The target is a DUF985 domain-containing protein from Actinomycetes.

Target sequence: MAMSWPDASATPQEVIDRFGLEPLAIEGGWWGTIERTAAGNGIWFLMTPDGAGFSALHRLSVTETWTWLAGAPASMLLLSDASRDVTLDAARPGVVVEPGTWQGASTLGEWTLVACWCVPAFTDDCFELGARADLAARHRELAGRITELTRS

Starting minibinder: DESKEEFVRLMIVVLKAFFEITDEQIELLKKLFEKADEGKAEDAWFEFVREARKGEDPEEIIEKLLE

All structures and outcomes here come from computation, not from measurement.

## Mutant 1: position 42

What is the binding outcome of mutating the binder's glutamate 42 to tyrosine?

Result: A predicted reduction, so the starting design remains the reference for comparison. On helix 3, tyrosine touches target Val96 just as glutamate does, finding no new partner. Binder Phe46 trades target Val95 for Thr67, while binder Phe18 loses target Pro6 and a backbone hydrogen bond with Ser4.

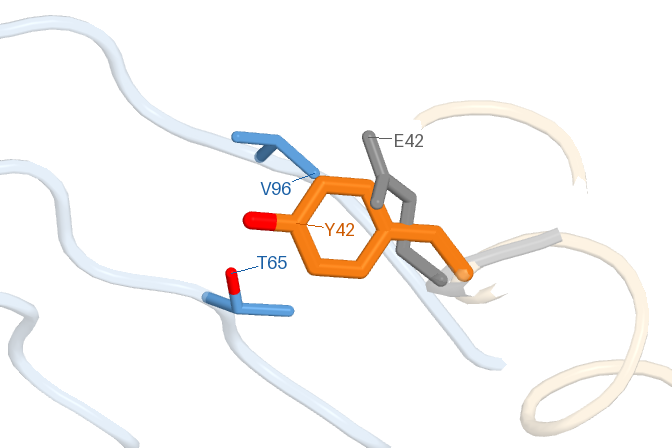
Glutamate 42 to tyrosine near target Thr65 and Val96, with the old side chain gray, the new one orange and target residues blue. Only one of the repeated predictions is pictured each time, with dashes for its possible hydrogen bonds; the description keeps to bonds found in a majority of the models.

## Mutant 2: position 6

Would the glutamate 6 to phenylalanine mutant bind the target better or worse than the reference?

Result: Better, by prediction, and this becomes the reference. On helix 1, glutamate touches target Ala39 and Trp117. Phenylalanine keeps Trp117 and exchanges Ala39 for Glu35, Gly40, Asn41 and Val119. The ring probably covers this patch better, and it removes a negative charge near target Glu35.

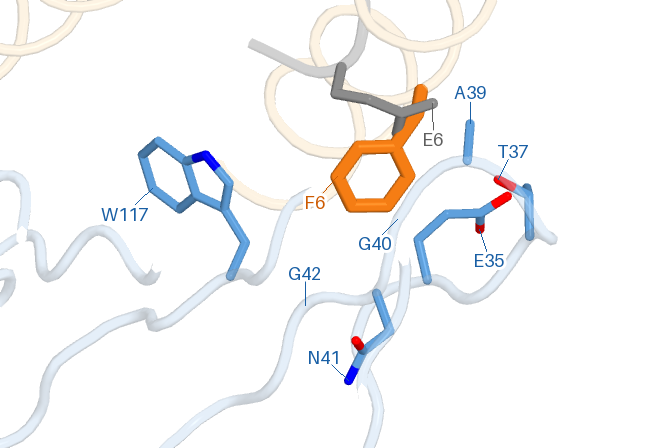
Glutamate 6 to phenylalanine, with target Glu35, Gly40, Asn41 and Trp117.

## Mutant 3: position 18

Does mutating phenylalanine 18 to tryptophan damage the interface?

Result: Yes, predicted binding suffers, and the reference stays. Phenylalanine, late in helix 1, nestles among target Trp5, Pro6, Phe19, Trp44 and Leu69. Tryptophan keeps only Trp5 and Leu69, suggesting that it is too bulky for this hydrophobic pocket.

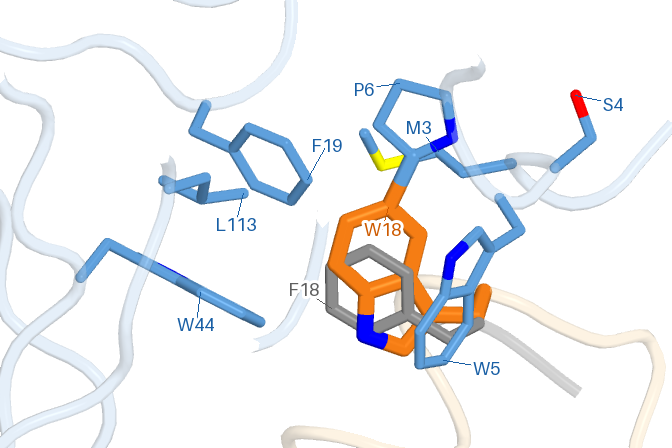
Phenylalanine 18 to tryptophan, with target Trp5, Pro6, Phe19 and Trp44.

## Mutant 4: position 19

Consider phenylalanine 19 to tyrosine: does binding drop?

Result: Yes, it is predicted to drop, so phenylalanine stays. In the loop after helix 1, phenylalanine rests against target Trp5, whereas tyrosine only grazes Ser4. The added hydroxyl may pull the ring away from its aromatic partner.

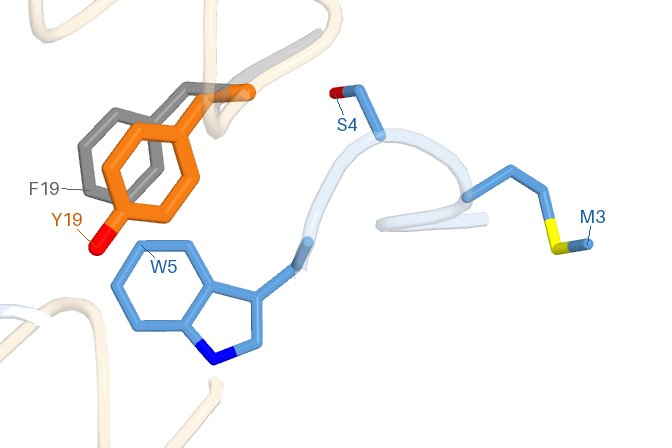
Phenylalanine 19 to tyrosine, with target Met3, Ser4 and Trp5.

## Mutant 5: position 46

What does phenylalanine 46 to alanine do to binding?

Result: A large predicted reduction, and the mutation is discarded. From helix 3, phenylalanine covers target Thr65, Thr67, Gly94 and Val96. Alanine touches only Pro93, and its methyl group probably leaves much of this surface bare.

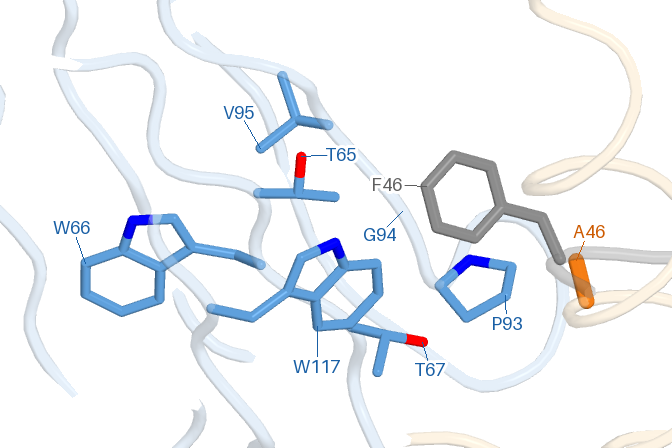
Phenylalanine 46 to alanine, with target Thr65, Thr67, Pro93 and Gly94.

## Mutant 6: positions 6, 10 and 19

Would a mutant combining phenylalanine 6 to leucine, leucine 10 to lysine and phenylalanine 19 to leucine bind better or worse?

Result: Far worse in the prediction, so none is kept. No reliable binding pose emerges, leaving the new contacts unknown. In the reference, binder Phe6 and Phe19 meet target Trp117 and Trp5 respectively, and binder Leu10 lies against target Ile34, Gly42 and Trp117. Burying a lysine there could be costly, but no single mutation can be blamed.

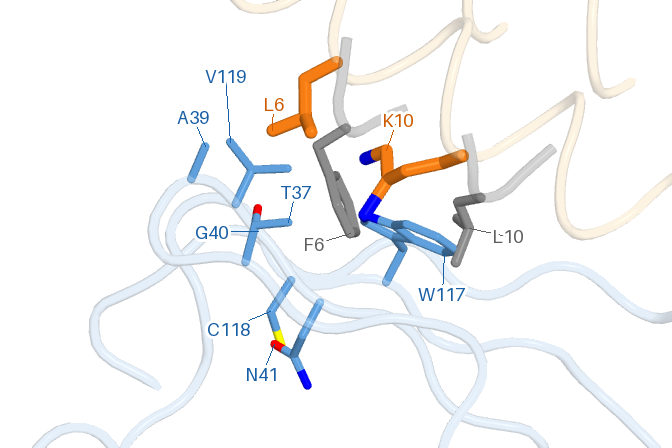
Phenylalanine 6 to leucine and leucine 10 to lysine, with target Gly40, Asn41, Trp117 and Val119.

## Mutant 7: position 13

Is the interface harmed by changing valine 13 to lysine?

Result: No, predicted binding benefits, making this the new reference. Valine, on helix 1, touches only target Ile34. Lysine keeps that contact and forms a salt bridge with target Glu35, likely because it pairs a long hydrocarbon stem with a positive tip. Binder Phe18 also gains backbone hydrogen bonding to target Ser4.

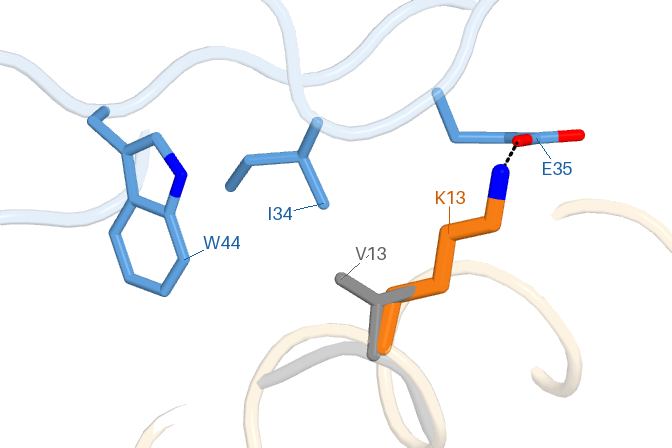
Valine 13 to lysine, with target Ile34, Glu35 and Trp44.

## Mutant 8: position 6

Take phenylalanine 6 to methionine: does binding fall?

Result: Yes, modelled binding falls, and Phe6 is retained. Methionine still reaches target Glu35 and Gly40 but gives up Asn41, Trp117 and Val119. A broad, rigid ring seems to span this patch better than a slender, flexible chain.

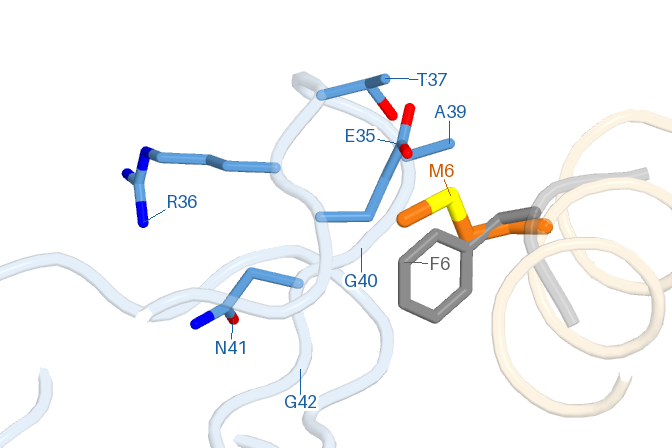
Phenylalanine 6 to methionine, with target Glu35, Gly40 and Asn41.

## Mutant 9: positions 31, 42 and 46

What comes of combining lysine 31 to glutamate, glutamate 42 to valine and phenylalanine 46 to histidine?

Result: A predicted improvement, and all three enter the reference. Position 31, on helix 2, has no lasting target contact with either residue. Valine settles against target Trp117, which glutamate only brushes. Histidine keeps target Thr67 and Gly94, swaps Thr65 for Pro93 and adds a hydrogen bond to Thr67. Both helix 3 changes plausibly help, but their shares cannot be separated.

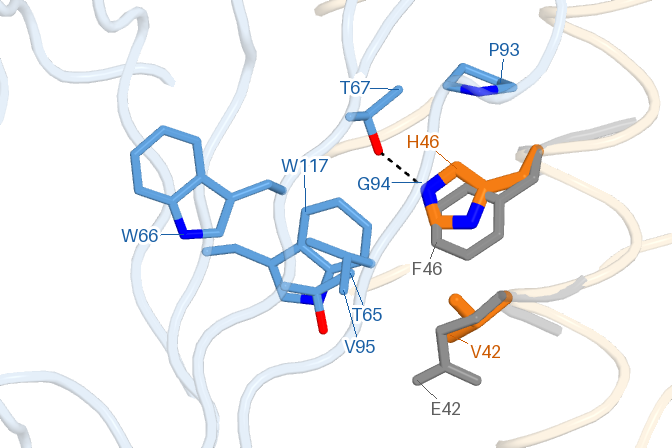
Phenylalanine 46 to histidine and glutamate 42 to valine, with target Thr67, Pro93, Gly94 and Trp117.

## Mutant 10: position 14

Would the valine 14 to isoleucine mutant bind better or worse than the reference?

Result: Neither; the prediction is about the same, and valine stays. Both side chains reach from helix 1 to target Ile34, Trp44 and Leu69. The extra carbon apparently fits without adding anything useful.

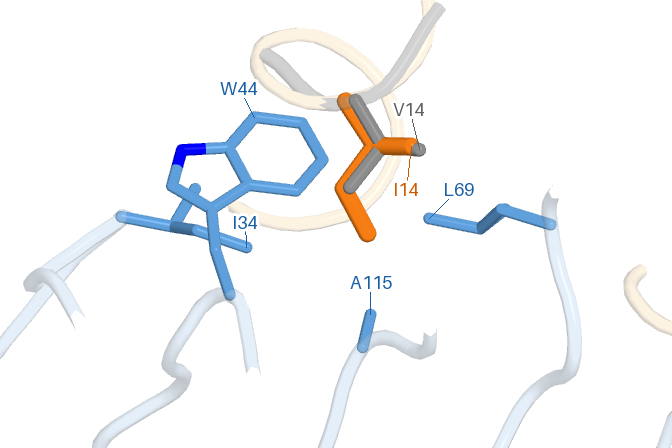
Valine 14 to isoleucine, with target Ile34, Trp44 and Leu69.

## Mutant 11: positions 45, 50 and 53

Do tryptophan 45 to alanine, arginine 50 to leucine and arginine 53 to glutamine together damage the interface?

Result: Yes, predicted binding suffers greatly, and the reference stands. Binder Trp45 hydrogen-bonds to target Thr67 and touches Trp117, while binder Arg50 lies against target Ala91 and Pro93. Neither replacement holds a contact. Position 53 moves from target Trp68 to Ser4, and binder His46 loses target Thr67 and Gly94. Helix 3 appears to lose its grip, though no one mutation is isolated as the cause.

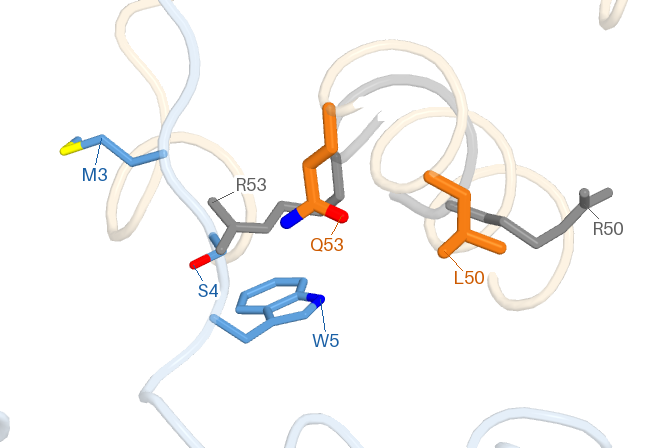
Arginine 53 to glutamine and arginine 50 to leucine near target Met3, Ser4 and Trp5, with the old binder laid onto the new pose.

## Mutant 12: position 9

Consider arginine 9 to lysine: does binding weaken?

Result: No, it is predicted to hold steady, and arginine is kept. On helix 1, arginine forms a salt bridge with target Glu35, whereas lysine simply touches it. The retained positive charge may be enough.

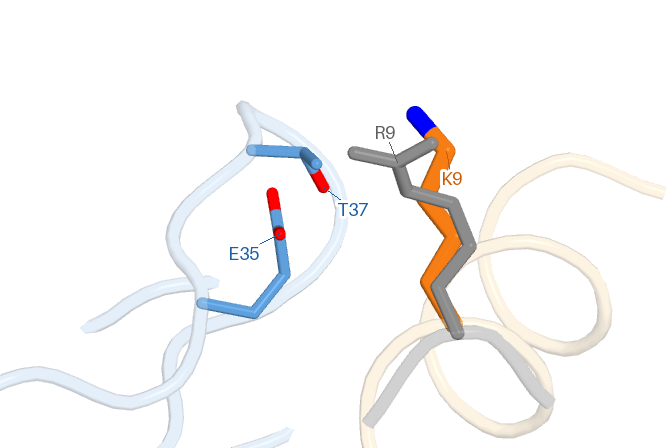
Arginine 9 to lysine, with target Glu35 and Thr37.

## Mutant 13: positions 6, 14 and 50

What is the joint outcome of phenylalanine 6 to leucine, valine 14 to phenylalanine and arginine 50 to aspartate?

Result: A large predicted reduction, so all are dropped. The binder cannot be placed with confidence. Losing the ring beside target Trp117, crowding target Ile34, Trp44 and Leu69, and shortening the side chain over target Ala91 and Pro93 are all possible causes.

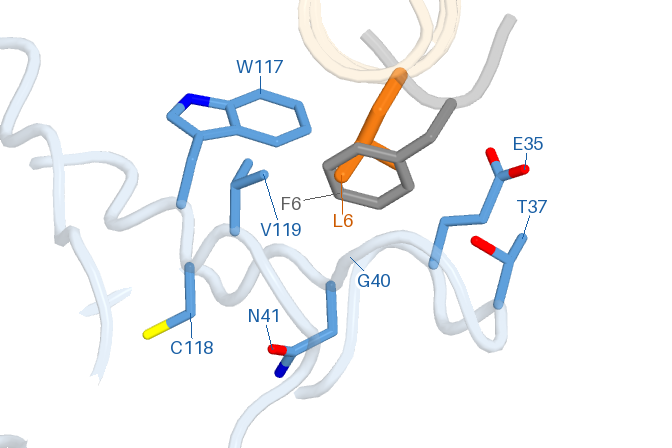
Phenylalanine 6 to leucine, with target Glu35, Asn41, Trp117 and Val119.

## Mutant 14: position 18

Would the phenylalanine 18 to valine mutant bind more or less tightly than the reference?

Result: More tightly, as modelled, and this becomes the reference. Valine gives up target Trp5 but still reaches target Pro6, Phe19, Trp44 and Leu69. Lost contacts alone do not explain a gain, but since tryptophan fares worse here, the pocket may prefer a compact side chain.

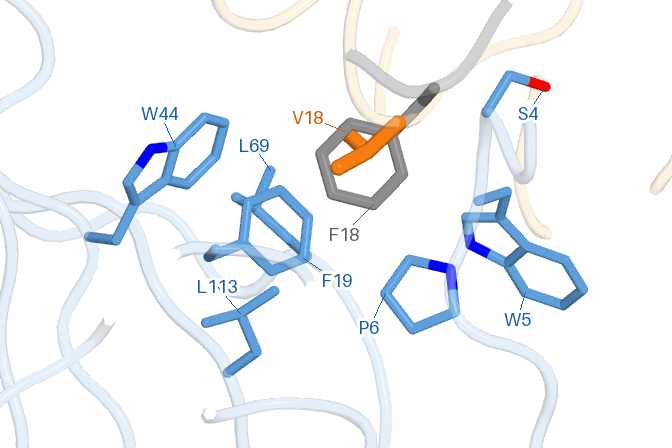
Phenylalanine 18 to valine, with target Trp5, Pro6, Phe19, Trp44 and Leu69.

## Mutant 15: position 9

With Val18 now in the binder, does arginine 9 to lysine hurt the interface?

Result: No, predicted binding holds, and the reference is unchanged. Lysine again touches target Glu35 without arginine's salt bridge. Binder Lys13 gains close contact with the same glutamate, which may compensate.

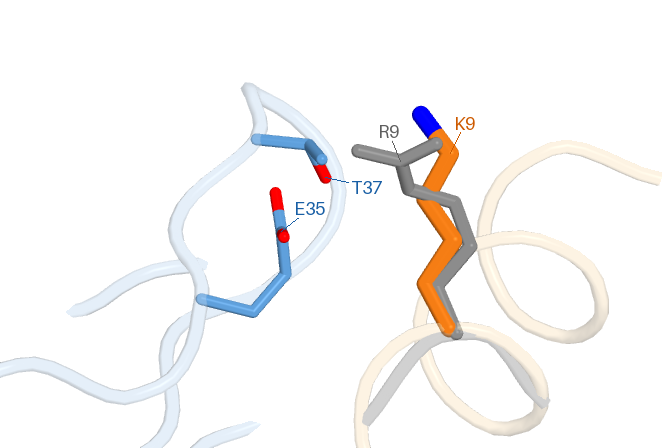
Arginine 9 to lysine, with target Glu35 and Thr37.

## Mutant 16: position 10

Take leucine 10 to alanine: does binding drop?

Result: Yes, computed binding drops, so leucine stays. Alanine keeps target Trp117 but cannot reach Ile34 or Gly42. Binder Phe6 and Phe7 also lose target Trp117. New backbone hydrogen bonds to target Ser4 apparently do not offset the looser packing along helix 1.

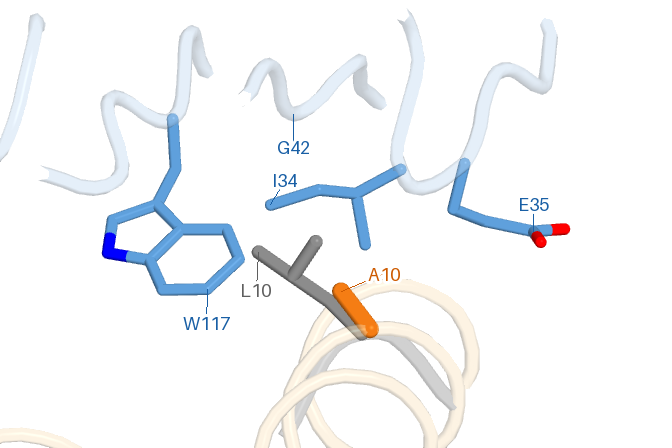
Leucine 10 to alanine, with target Ile34, Gly42 and Trp117.

## Mutant 17: position 20

How does glutamate 20 to glycine affect binding?

Result: A predicted reduction, and glutamate is retained. Either residue only skims target Ser4 from this loop, but binder Val18 loses target Pro6 and Phe19. Glycine's flexibility may unsettle the nearby end of helix 1.

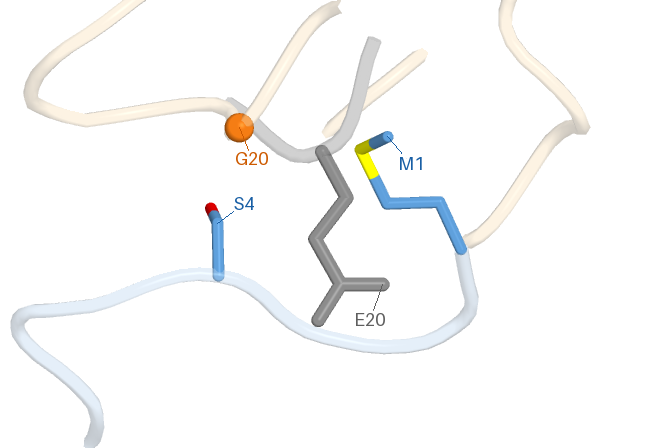
Glutamate 20 to glycine, with target Met1 and Ser4.

## Mutant 18: position 21

Would the isoleucine 21 to leucine mutant bind better or worse?

Result: Neither; predicted binding is about the same, and isoleucine stays. This loop position makes no sustained target contact with either side chain. Binder Val18 loses target Leu69, at no evident cost.

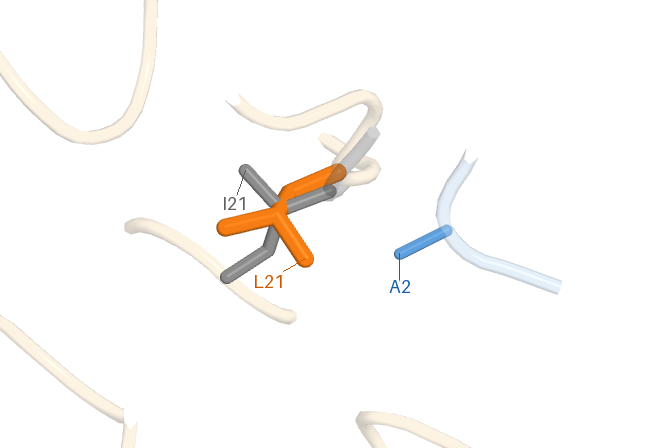
Isoleucine 21 to leucine, with target Ala2.

## What the target wants

The best design is mutant 14, predicted to bind far better than the start through a confidently modelled interface. It carries the new residues Phe6, Lys13, Val18, Glu31, Val42 and His46.

Final sequence: DESKEFFVRLMIKVLKAVFEITDEQIELLKELFEKADEGKAVDAWHEFVREARKGEDPEEIIEKLLE

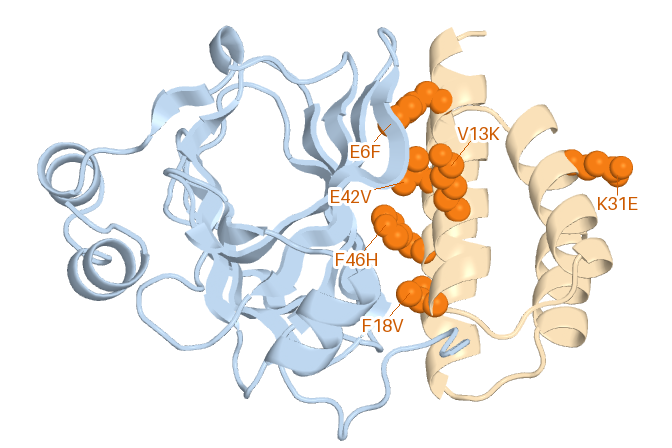
The final complex, with the target pale blue, the binder pale orange and side chains that differ from the start as orange spheres.

On binder helix 1, the predictions favor an aromatic ring at position 6 and leucine at 10, both against target Trp117. They favor valine or isoleucine at 14 and compact valine at 18, near target Trp44 and Leu69. Positive charges at 9 and 13 suit target Glu35, with arginine or lysine serving at 9.

On helix 3, they favor valine at 42 with histidine at 46, though these are tested only as a group with Glu31. They also favor retaining binder Trp45, Arg50 and Arg53, which together cover target Thr67, Trp68, Ala91 and Pro93.

The predictions argue against alanine at binder positions 10 and 46, methionine at 6, tryptophan at 18, tyrosine at 19 or 42, and glycine at 20.